# Designing an antibody against a charged patch of DnaJ

The target is a bacterial DnaJ, a molecular chaperone. Its largely helical site mixes acidic side chains and an arginine with greasy leucine and isoleucine. How can an antibody cover the greasy parts without stranding the charges away from water?

Target sequence: MANPVPRSQTFATLVASQPHNELFRFSLAQALLAEQRPADAVEHLILCAQKKADWMMPRILLSKALLGLSRPADARPWLEEALQLAIDQSHEDPERELRAILAELA

Starting antibody Fv: VH: EVQLVQSGAEVKKPGESLKISCKGSGYTSTLDTDHWVRQAPGQRLEWMGSIRIKNGALAYNQKFKDRFVFSLDTSVSTAYLQISSLKAEDTAVYYCARSKHLEMLYWGQGTTVTVSS VL: DIQMTQSPSSVSASVGDRVTITCSASQGISSHVNWYQQKPGKAPKLLIYHASTLQSGVPSRFSGSGSGTDFTLTISSLQPEDFATYYCQYGSKNSYTFGGGTKLEIK

Predicted complex (target, then binder):
């Protein structure tokens, strides 16, 4: 079997065709993270978060990507926003995880 | 460090109106929420309502949704409480407070309001 | 609406005593329960948030615990400066409720 095209390449093509589609962009970011390319995912996750003010998951993934890139000061605002969204939307497991992450950064 | 400074004490007659200000030293985050909390003499703390800084979203304790109006002027970092048609039962200390995620971390010094004929 | 019932309404204790204050919710709630200390003529001060997390600068003799319907504030060794009224508070996105308060008097 030929080597498959990386999923990030597939979603990058979709984003190029519909650059304002937040679901394609989120899928691109997820693929980049799965391919261990967090630095490339950051810009796409920021755009997702900016597109939808109430979207928790891009903020969680963005904060974790920034922490993995040794950028904790940049991650903190996104962690705080994700925590507030988890509280507002009653997501208990994400809330617990985010509080633990923030406590370790303190 | 956030400081909340409230306007001074008020002595009013029934039927009058008043407006209390709560000036902060600035917002630490757009996630901050300003609250108004009432405490009648010798009584418990009573949450009146809140305004979310980011979008101005209001939440009222149903007890206070009629004569009490909350507003925010972000350009001067000031929250306002306006009370109309004052009643003797409105006699209380009114606190502003600021929360981050639900805990009221910062409190104003309180504004004493006395309503008597 | 959630009601928070504090007990006792008042307590008299000696310096060095262990004091426990209870706050009970009218139904099961999340751990978004906070504890405040208020001295006469002063604004409340946050002690404990999210049921058990100690606020920065608060002495370690204060602790919180609980879940579901029952939450407690404990002072492990009462000091003279702990004379105050204590309030629990439940919070959610659009609703906040204070308990009735517990007045702590030092013998």
């Amino acid at each position: 079997m030929a080597n498959p095209v990386p999923r990030s390449q597939t979603f990058a093509t979709l984003v190029a065709s519909q650059p304002h589609n937040e679901l394609f962009r989120f899928s691109l970011a997820q693929a980049l993270l799965a391919e261990q390319r967090p630095a490339d995912a950051v810009e796409h996750l920021i755009l997702c978060a900016q597109k939808k003010a109430d979207w928790m998951m891009p903020r969680i993934l963005l904060s974790k990507a920034l922490l993995g890139l040794s950028r904790p000061a940049d991650a903190r605002p996104w962690l705080e926003e994700a925590l507030q969204l988890a509280i507002d939307q009653s997501h208990e497991d994400p809330e617990r995880e985010l509080r633990a992450i923030l406590a370790e950064l303190a | 460090e956030v400081q909340l400074v409230q306007s001074g004490a008020e002595v009013k007659k029934p039927g009058e109106s008043l407006k209390i200000s709560c000036k902060g030293s600035g917002y630490t985050s757009t996630l901050d929420t300003d609250h108004w909390v009432r405490q009648a003499p010798g009584q418990r703390l009573e949450w009146m309502g809140s305004i979310r800084i980011k979008n101005g979203a209001l939440a009222y304790n149903q007890k206070f949704k009629d004569r009490f109006v909350f507003s925010l002027d972000t350009s001067v970092s000031t929250a306002y409480l306006q009370i109309s048609s004052l009643k003797a039962e409105d006699t209380a200390v009114y606190y502003c407070a600021r929360s981050k995620h639900l805990e009221m971390l910062y409190w104003g010094q309180g504004t004493t309001v006395t309503v008597s004929s | 609406d959630i009601q928070m019932t504090q007990s006792p309404s008042s307590v008299s204790a000696s310096v060095g005593d262990r004091v426990t204050i209870t706050c009970s919710a009218s139904q099961g709630i999340s751990s978004h329960v906070n504890w405040y200390q208020q001295k006469p003529g002063k604004a409340p001060k946050l002690l404990i948030y999210h049921a058990s997390t100690l606020q920065s600068g608060v002495p370690s003799r204060f602790s919180g615990s609980g879940s579901g319907t029952d939450f407690t504030l404990t002072i492990s060794s009462l000091q003279p400066e702990d004379f105050a009224t204590y309030y629990c508070q439940y919070g959610s996105k659009n609703s906040y409720t204070f308990g009735g308060g517990t007045k702590l008097e030092i013998k």

Structures and outcomes here come from a prediction model, and real binding may differ. Numbering is sequential along each chain. Antibody residues are marked VH or VL; all others are the target's.

## VH p.Leu31His, p.Arg52Asn and p.Leu102Met

Problem: VH Leu31 rests against Glu80, Glu81 and Gln84, VH Arg52 forms a salt bridge with Asp88, and VH Leu102 contacts Ile87. Can histidine, asparagine and methionine take over?

Solution: Predicted affinity decreases sharply, and the model finds no reliable complex. Losing the salt bridge may contribute.

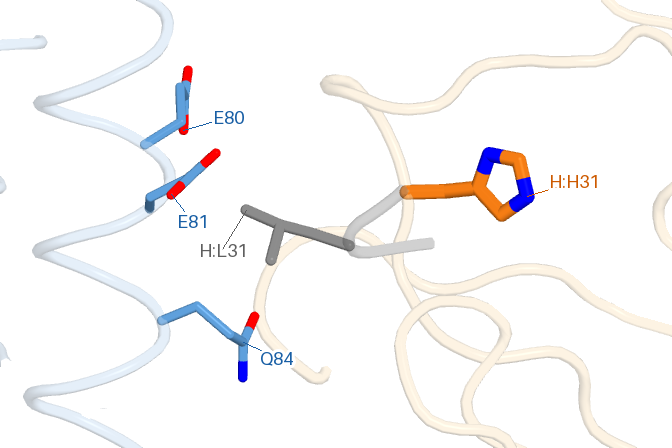
VH p.Leu31His overlaid on the earlier pose near Glu80, Glu81 and Gln84, with the old side chain gray, the new orange and the target blue. The close-ups each come from a single predicted structure, whose polar contacts are dashed; some don't hold up in repeat predictions, and the text doesn't count them.

## VH p.Arg52His with VL p.His50Val and p.Lys93Phe

Problem: VH Arg52 and VL Lys93 meet Asp88, while VL His50 hydrogen-bonds to Glu95 and leans on Arg99. What about less polar replacements?

Solution: The mutant badly underperforms in silico, with no dependable placement. Acidic Asp88 may miss its positive neighbours.

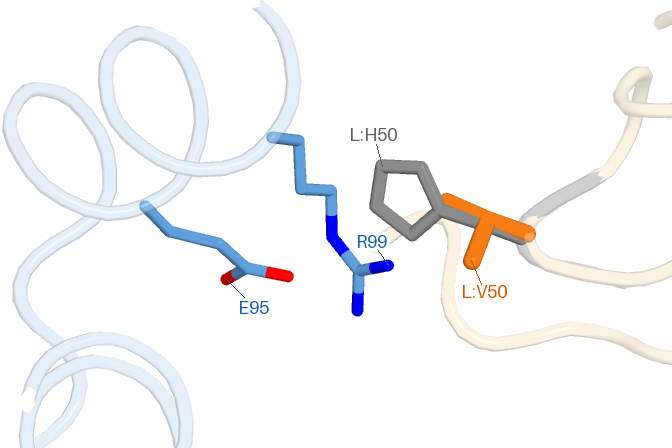
VL p.His50Val overlaid near Glu95 and Arg99.

## VH p.Leu102Ile with VL p.Tyr49Trp and p.His50Trp

Problem: VH Leu102 contacts Ile87, framework residue VL Tyr49 grazes Arg99, and VL His50 reaches Glu95 and Arg99. How do new branching and larger rings fare?

Solution: Computed binding goes down. VH Ile102 only brushes Ile87 and Arg99, and VL Trp50 keeps Arg99 but loses the Glu95 bond, suggesting a looser fit.

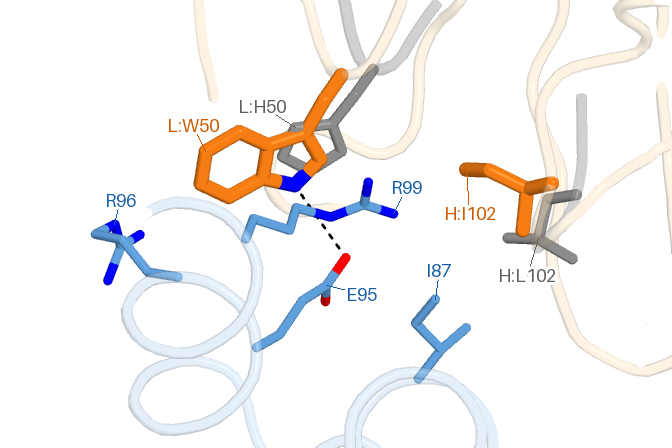
VL p.His50Trp and VH p.Leu102Ile near Ile87, Glu95 and Arg99.

## VH p.Asp32Phe with VL p.Ser30Gly and p.Gly91Ala

Problem: None of these loop residues steadily touches the target. Does changing them matter?

Solution: The set is predicted to boost binding and becomes the best design so far. The new residues make no steady contact either, but VH Glu103 gains a salt bridge with Arg99. VH His101 trades its hydrogen bonds to the Glu80 and Gln84 side chains for one to Glu80's backbone, and its own backbone bonds to Arg99. VH Leu31 leaves Glu81. The loops may have settled differently.

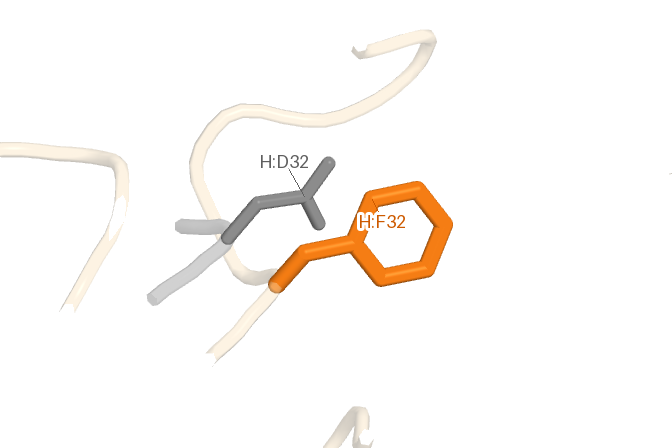
VH p.Asp32Phe, with no target residue close enough to draw.

## VH p.Ser29Glu, p.Leu102Ile and p.Glu103Gln

Problem: VH Ser29 has no steady partner, VH Leu102 meets Ile87, and VH Glu103 pairs with Arg99. Can the negative charge move to VH position 29?

Solution: These mutations are predicted to be very harmful. The pose becomes uncertain, leaving the cause unclear.

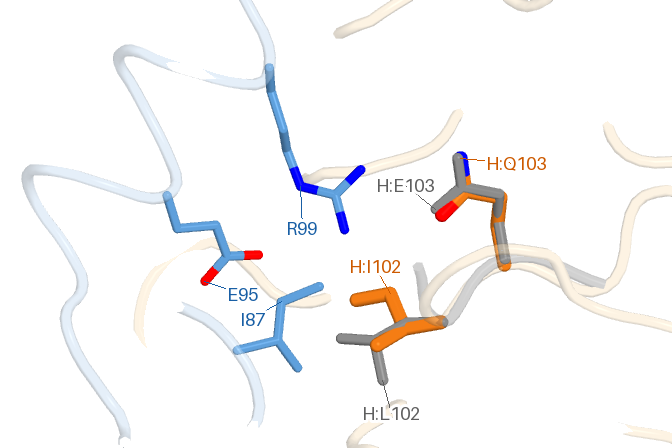
VH p.Leu102Ile and p.Glu103Gln overlaid near Ile87 and Arg99.

## VH p.His101Leu with VL p.His32Arg and p.Ser92Gly

Problem: VH His101, in CDR-H3, lies across Glu80, Leu83, Gln84 and Ile87. VL His32 hydrogen-bonds to Glu95, and VL Ser92 lacks a steady contact. What happens without these histidines?

Solution: Computed binding goes down steeply. VL Arg32 forms a salt bridge with Glu95, but VH Leu101 retains only Leu83 and Gln84, and VH Glu103 loses Arg99. Leucine probably fits less well than a flat ring.

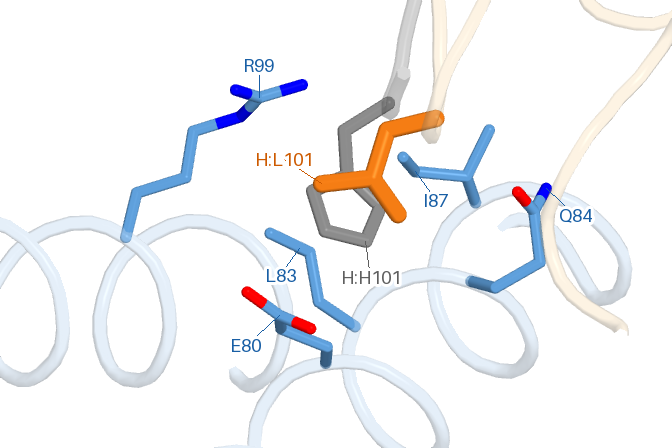
VH p.His101Leu near Glu80, Leu83, Gln84 and Ile87.

## VH p.Ser29Asn, p.Arg52Tyr and p.Leu102Ile

Problem: VH Ser29 has no partner, VH Arg52 pairs with Asp88, and VH Leu102 meets Ile87. Can tyrosine stand in for arginine here?

Solution: Predicted affinity decreases greatly. VH Ile102 still contacts Ile87, but VH Tyr52 merely skims Gln84, VL Lys93 loses a hydrogen bond to Asp88's backbone, and VH His101 reverts to its starting bonds. Releasing Asp88 is a plausible cause.

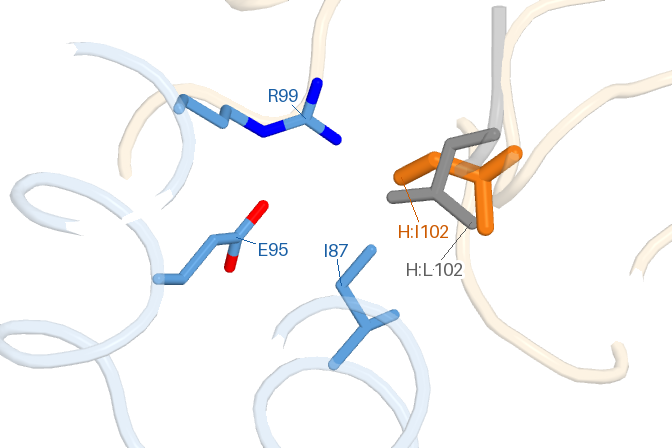
VH p.Leu102Ile near Ile87, Glu95 and Arg99.

## VH p.Arg52His with VL p.Tyr49Asp and p.His50Glu

Problem: VH Arg52 holds Asp88, while VL Tyr49 and VL His50 now touch only Arg99. Would acids suit that arginine?

Solution: The combination is predicted to diminish binding severely. Both acids form salt bridges with Arg99, but VL Glu50 sits near like-charged Glu95, which VL His32 releases, and VH His52 hardly reaches Asp88. These costs apparently outweigh the gains.

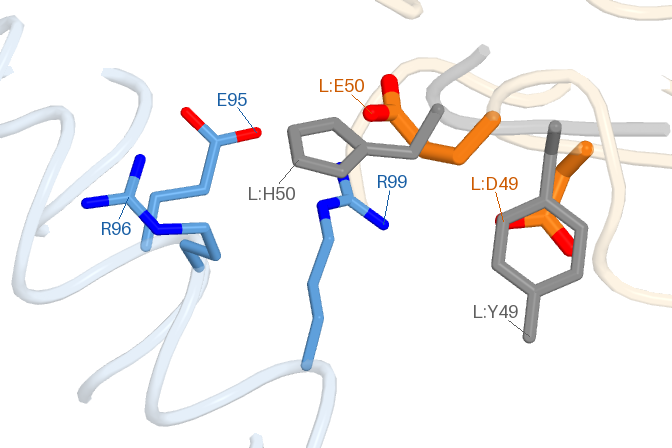
VL p.His50Glu and p.Tyr49Asp near Glu95 and Arg99.

## VH p.His101Phe with VL p.His32Arg and p.Asn94Ser

Problem: VH His101 spans Glu80 to Ile87, VL His32 bonds to Glu95, and VL Asn94 has no steady partner. How does a nonpolar ring compare?

Solution: The mutations are predicted to be harmless, with no clear gain, and are not kept. VH Phe101 loses the Glu80 hydrogen bond but preserves the packing and the backbone bond to Arg99, while VL Arg32 pairs with Glu95. Ring shape may matter more than the lost bond.

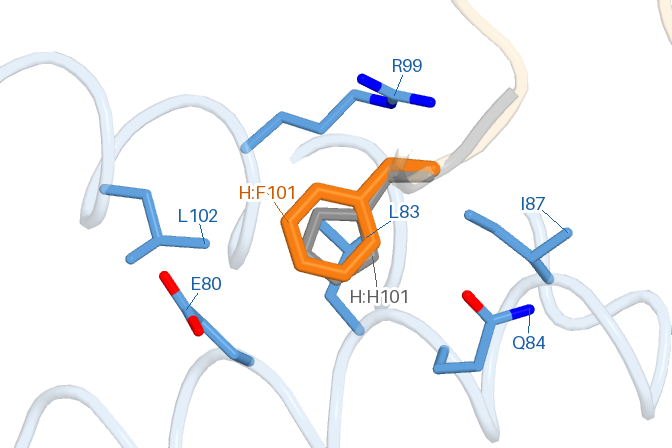
VH p.His101Phe near Glu80, Leu83, Gln84 and Ile87.

## VH p.Arg52Tyr and p.His101Asn with VL p.Ala91Gly

Problem: VH Arg52 pairs with Asp88, VH His101 covers Glu80 to Ile87, and VL Ala91 makes no steady contact. Can an amide mimic histidine alongside these changes?

Solution: In silico, this mutant underperforms by a wide margin. VH Asn101 keeps Leu83, Ile87 and Arg99 but loses Glu80 and Gln84, and VH Tyr52 abandons Asp88. Either loss could matter.

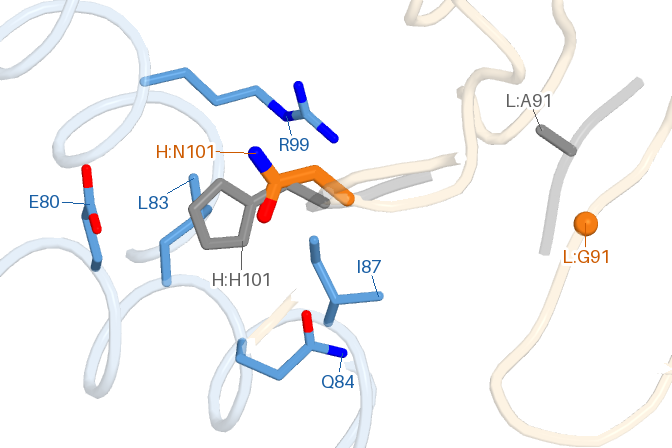
VH p.His101Asn and VL p.Ala91Gly, shown with Glu80, Leu83, Gln84 and Ile87.

## VH p.Glu103Arg with VL p.Ser31Lys and p.Thr53Ser

Problem: VH Glu103 forms a salt bridge with Arg99, while VL Ser31 and VL Thr53 lack steady contacts. What does added positive charge do?

Solution: The mutant outperforms the best design so far in silico and replaces it. VH Arg103 sits near like-charged Arg99, and neither VL mutation adds a steady contact, so contacts do not explain the gain. Longer-range attraction to this acidic site is one possibility.

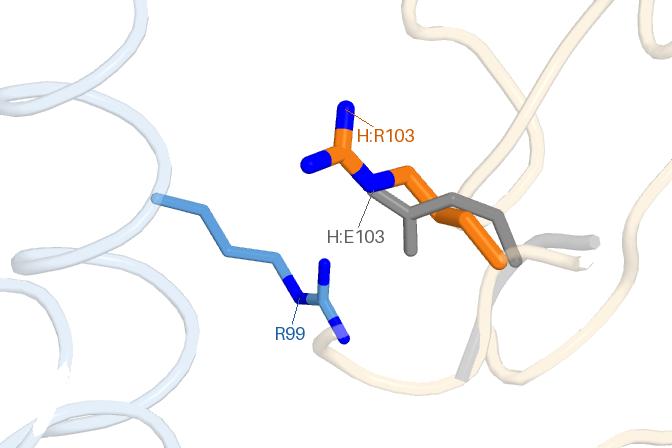
VH p.Glu103Arg near Arg99.

## VH p.Leu31Lys and p.His101Ile with VL p.His50Arg

Problem: VH Leu31 touches Glu80 and Gln84, VH His101 spans Glu80 to Ile87, and VL His50 leans on Arg99. How do further positive charges and an isoleucine fare?

Solution: Predicted affinity decreases drastically, without a trustworthy pose. Losing the VH ring or facing Arg99 with arginine could contribute.

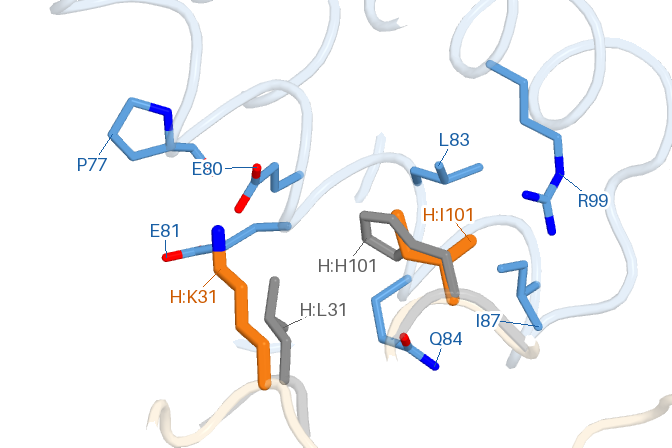
VH p.His101Ile and p.Leu31Lys overlaid near Glu80, Gln84 and Ile87.

## VH p.His101Gln with VL p.His32Arg and p.Ser53Thr

Problem: VH His101 bonds to and lies against Glu80, VL His32 holds Glu95, and VL Ser53 has no partner. Can glutamine fill the VH histidine's role?

Solution: Computed binding goes far down. VL Arg32 pairs with Glu95, and VL Thr53 grazes Ala103. VH Gln101 preserves the hydrogen bonds but stops packing against Glu80 and Gln84, again suggesting that the ring's coverage matters.

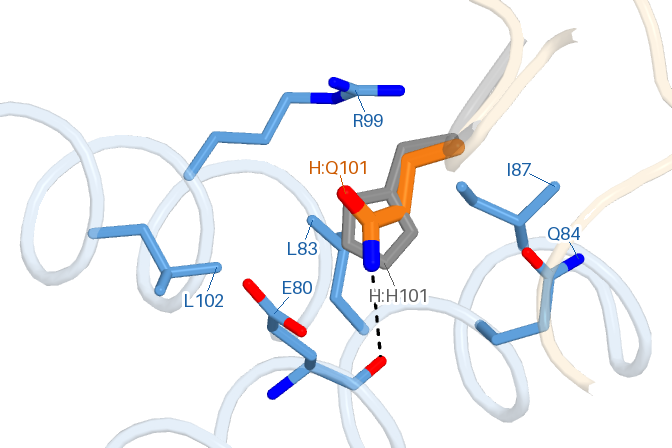
VH p.His101Gln near Glu80, Leu83, Gln84 and Ile87.

## VH p.His101Asp and p.Leu102Val with VL p.Tyr49Lys

Problem: VH His101 and VH Leu102 share Ile87, and VL Tyr49 skims Arg99. Will shorter CDR-H3 side chains and a framework lysine work?

Solution: The set is predicted to be highly harmful, and docking is uncertain. VH Asp101 would probably put charge against greasy Leu83 and Ile87, near acidic Glu80.

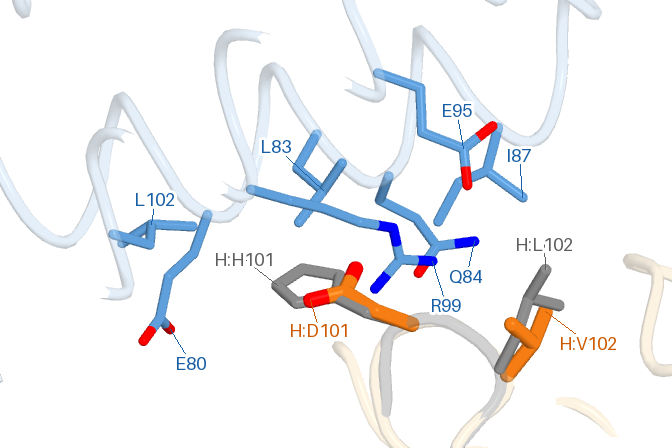
VH p.His101Asp and p.Leu102Val overlaid near Glu80, Leu83 and Ile87.

## VH p.Leu31Phe and p.Leu102His with VL p.Tyr49Asp

Problem: VH Leu31 meets Glu80 and Gln84, VH Leu102 meets Ile87, and VL Tyr49 brushes Arg99. Do rings and an acid suit these spots?

Solution: Together they are predicted to diminish binding greatly. No convincing complex emerges, though polar histidine may be a poor partner for Ile87.

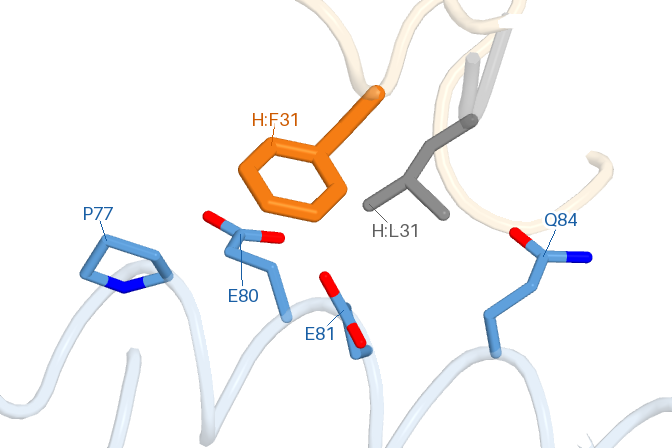
VH p.Leu31Phe near Glu80, Glu81 and Gln84.

## VH p.Leu31Thr and p.Arg52Leu with VL p.His50Lys

Problem: VH Leu31 rests on Glu80 and Gln84, VH Arg52 pairs with Asp88, and VL His50 contacts Arg99. Can the positive charge switch chains?

Solution: Computed binding goes down heavily, and placement is unreliable. The mutations likely deprive Asp88 of a partner while bringing like charge toward Arg99.

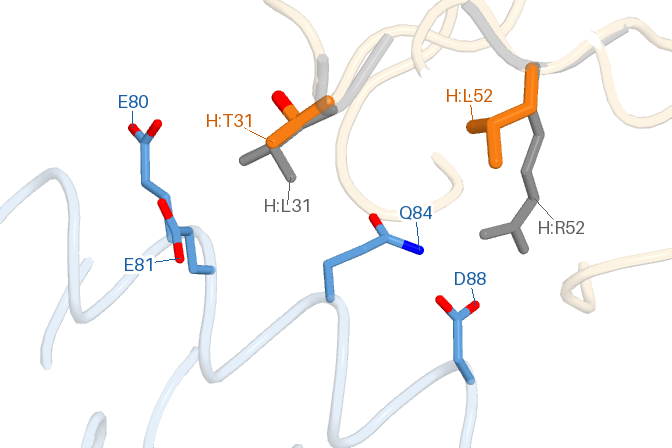
VH p.Leu31Thr and p.Arg52Leu overlaid near Glu80, Gln84 and Asp88.

## VH p.His101Asp and p.Leu102Pro with VL p.Tyr49Arg

Problem: VH His101 and VH Leu102 cover Ile87, with VL Tyr49 at the edge of Arg99. What does an acid and proline pairing do in CDR-H3?

Solution: This mutant underperforms severely in silico, with no settled pose. Besides the loss of the ring, proline may distort the loop.

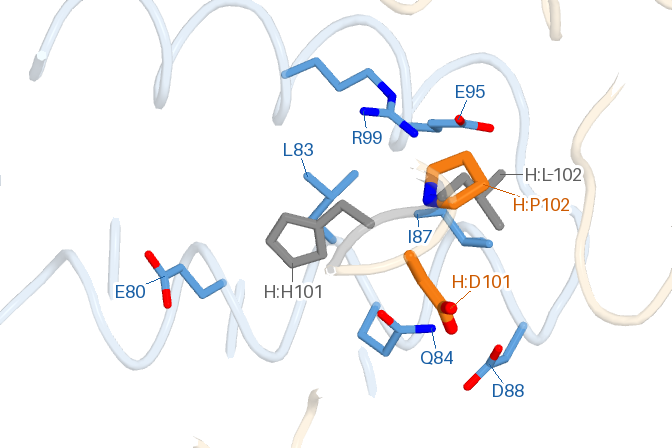
VH p.His101Asp and p.Leu102Pro overlaid near Glu80, Leu83 and Ile87.

## VH p.Leu31Pro with VL p.Tyr49Phe and p.His50Ala

Problem: VH Leu31 touches Glu80 and Gln84, while VL Tyr49 and VL His50 border Arg99. Can these side chains be trimmed?

Solution: Predicted affinity decreases markedly. The model cannot place the antibody reliably; thinner packing is a possible cause.

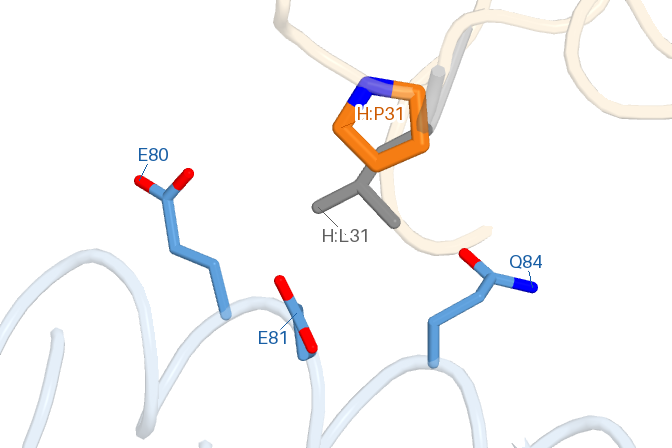
VH p.Leu31Pro overlaid near Glu80, Glu81 and Gln84.

## What this target wants

The best design overall carries VH p.Asp32Phe and p.Glu103Arg with VL p.Ser30Gly, p.Ser31Lys, p.Thr53Ser and p.Gly91Ala. It far outperforms the start in silico, with a confidently modelled interface.

Final sequence: VH: EVQLVQSGAEVKKPGESLKISCKGSGYTSTLFTDHWVRQAPGQRLEWMGSIRIKNGALAYNQKFKDRFVFSLDTSVSTAYLQISSLKAEDTAVYYCARSKHLRMLYWGQGTTVTVSS VL: DIQMTQSPSSVSASVGDRVTITCSASQGIGKHVNWYQQKPGKAPKLLIYHASSLQSGVPSRFSGSGSGTDFTLTISSLQPEDFATYYCQYASKNSYTFGGGTKLEIK

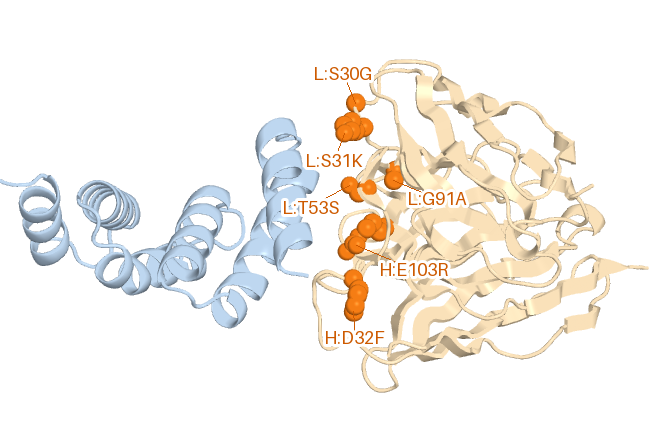
The final complex, with the target pale blue, the antibody pale orange and mutated side chains as orange spheres.

Mutations always came in groups, so no single one can take the credit or blame. Still, the predictions favor preserving the original contact residues and varying their neighbours.

At the centre, they favor a flat ring at VH position 101, histidine or possibly phenylalanine, across Glu80, Leu83, Gln84 and Ile87. Leucines flank it, VH Leu102 on Ile87 and VH Leu31 on Glu80 and Gln84. Around this core, VH Arg52 and VH Lys100 pair with Asp88 and Glu80, VL Lys93 also holds Asp88, VL His32 bonds to Glu95, and VL His50 rests on Arg99.

The predictions disfavor mutants that lose the central ring, give up VH Arg52, replace either leucine or put charge at VL positions 49 and 50. Salt bridges to Arg99 appear dispensable and are not worth chasing at the expense of the hold on Asp88 and Glu95.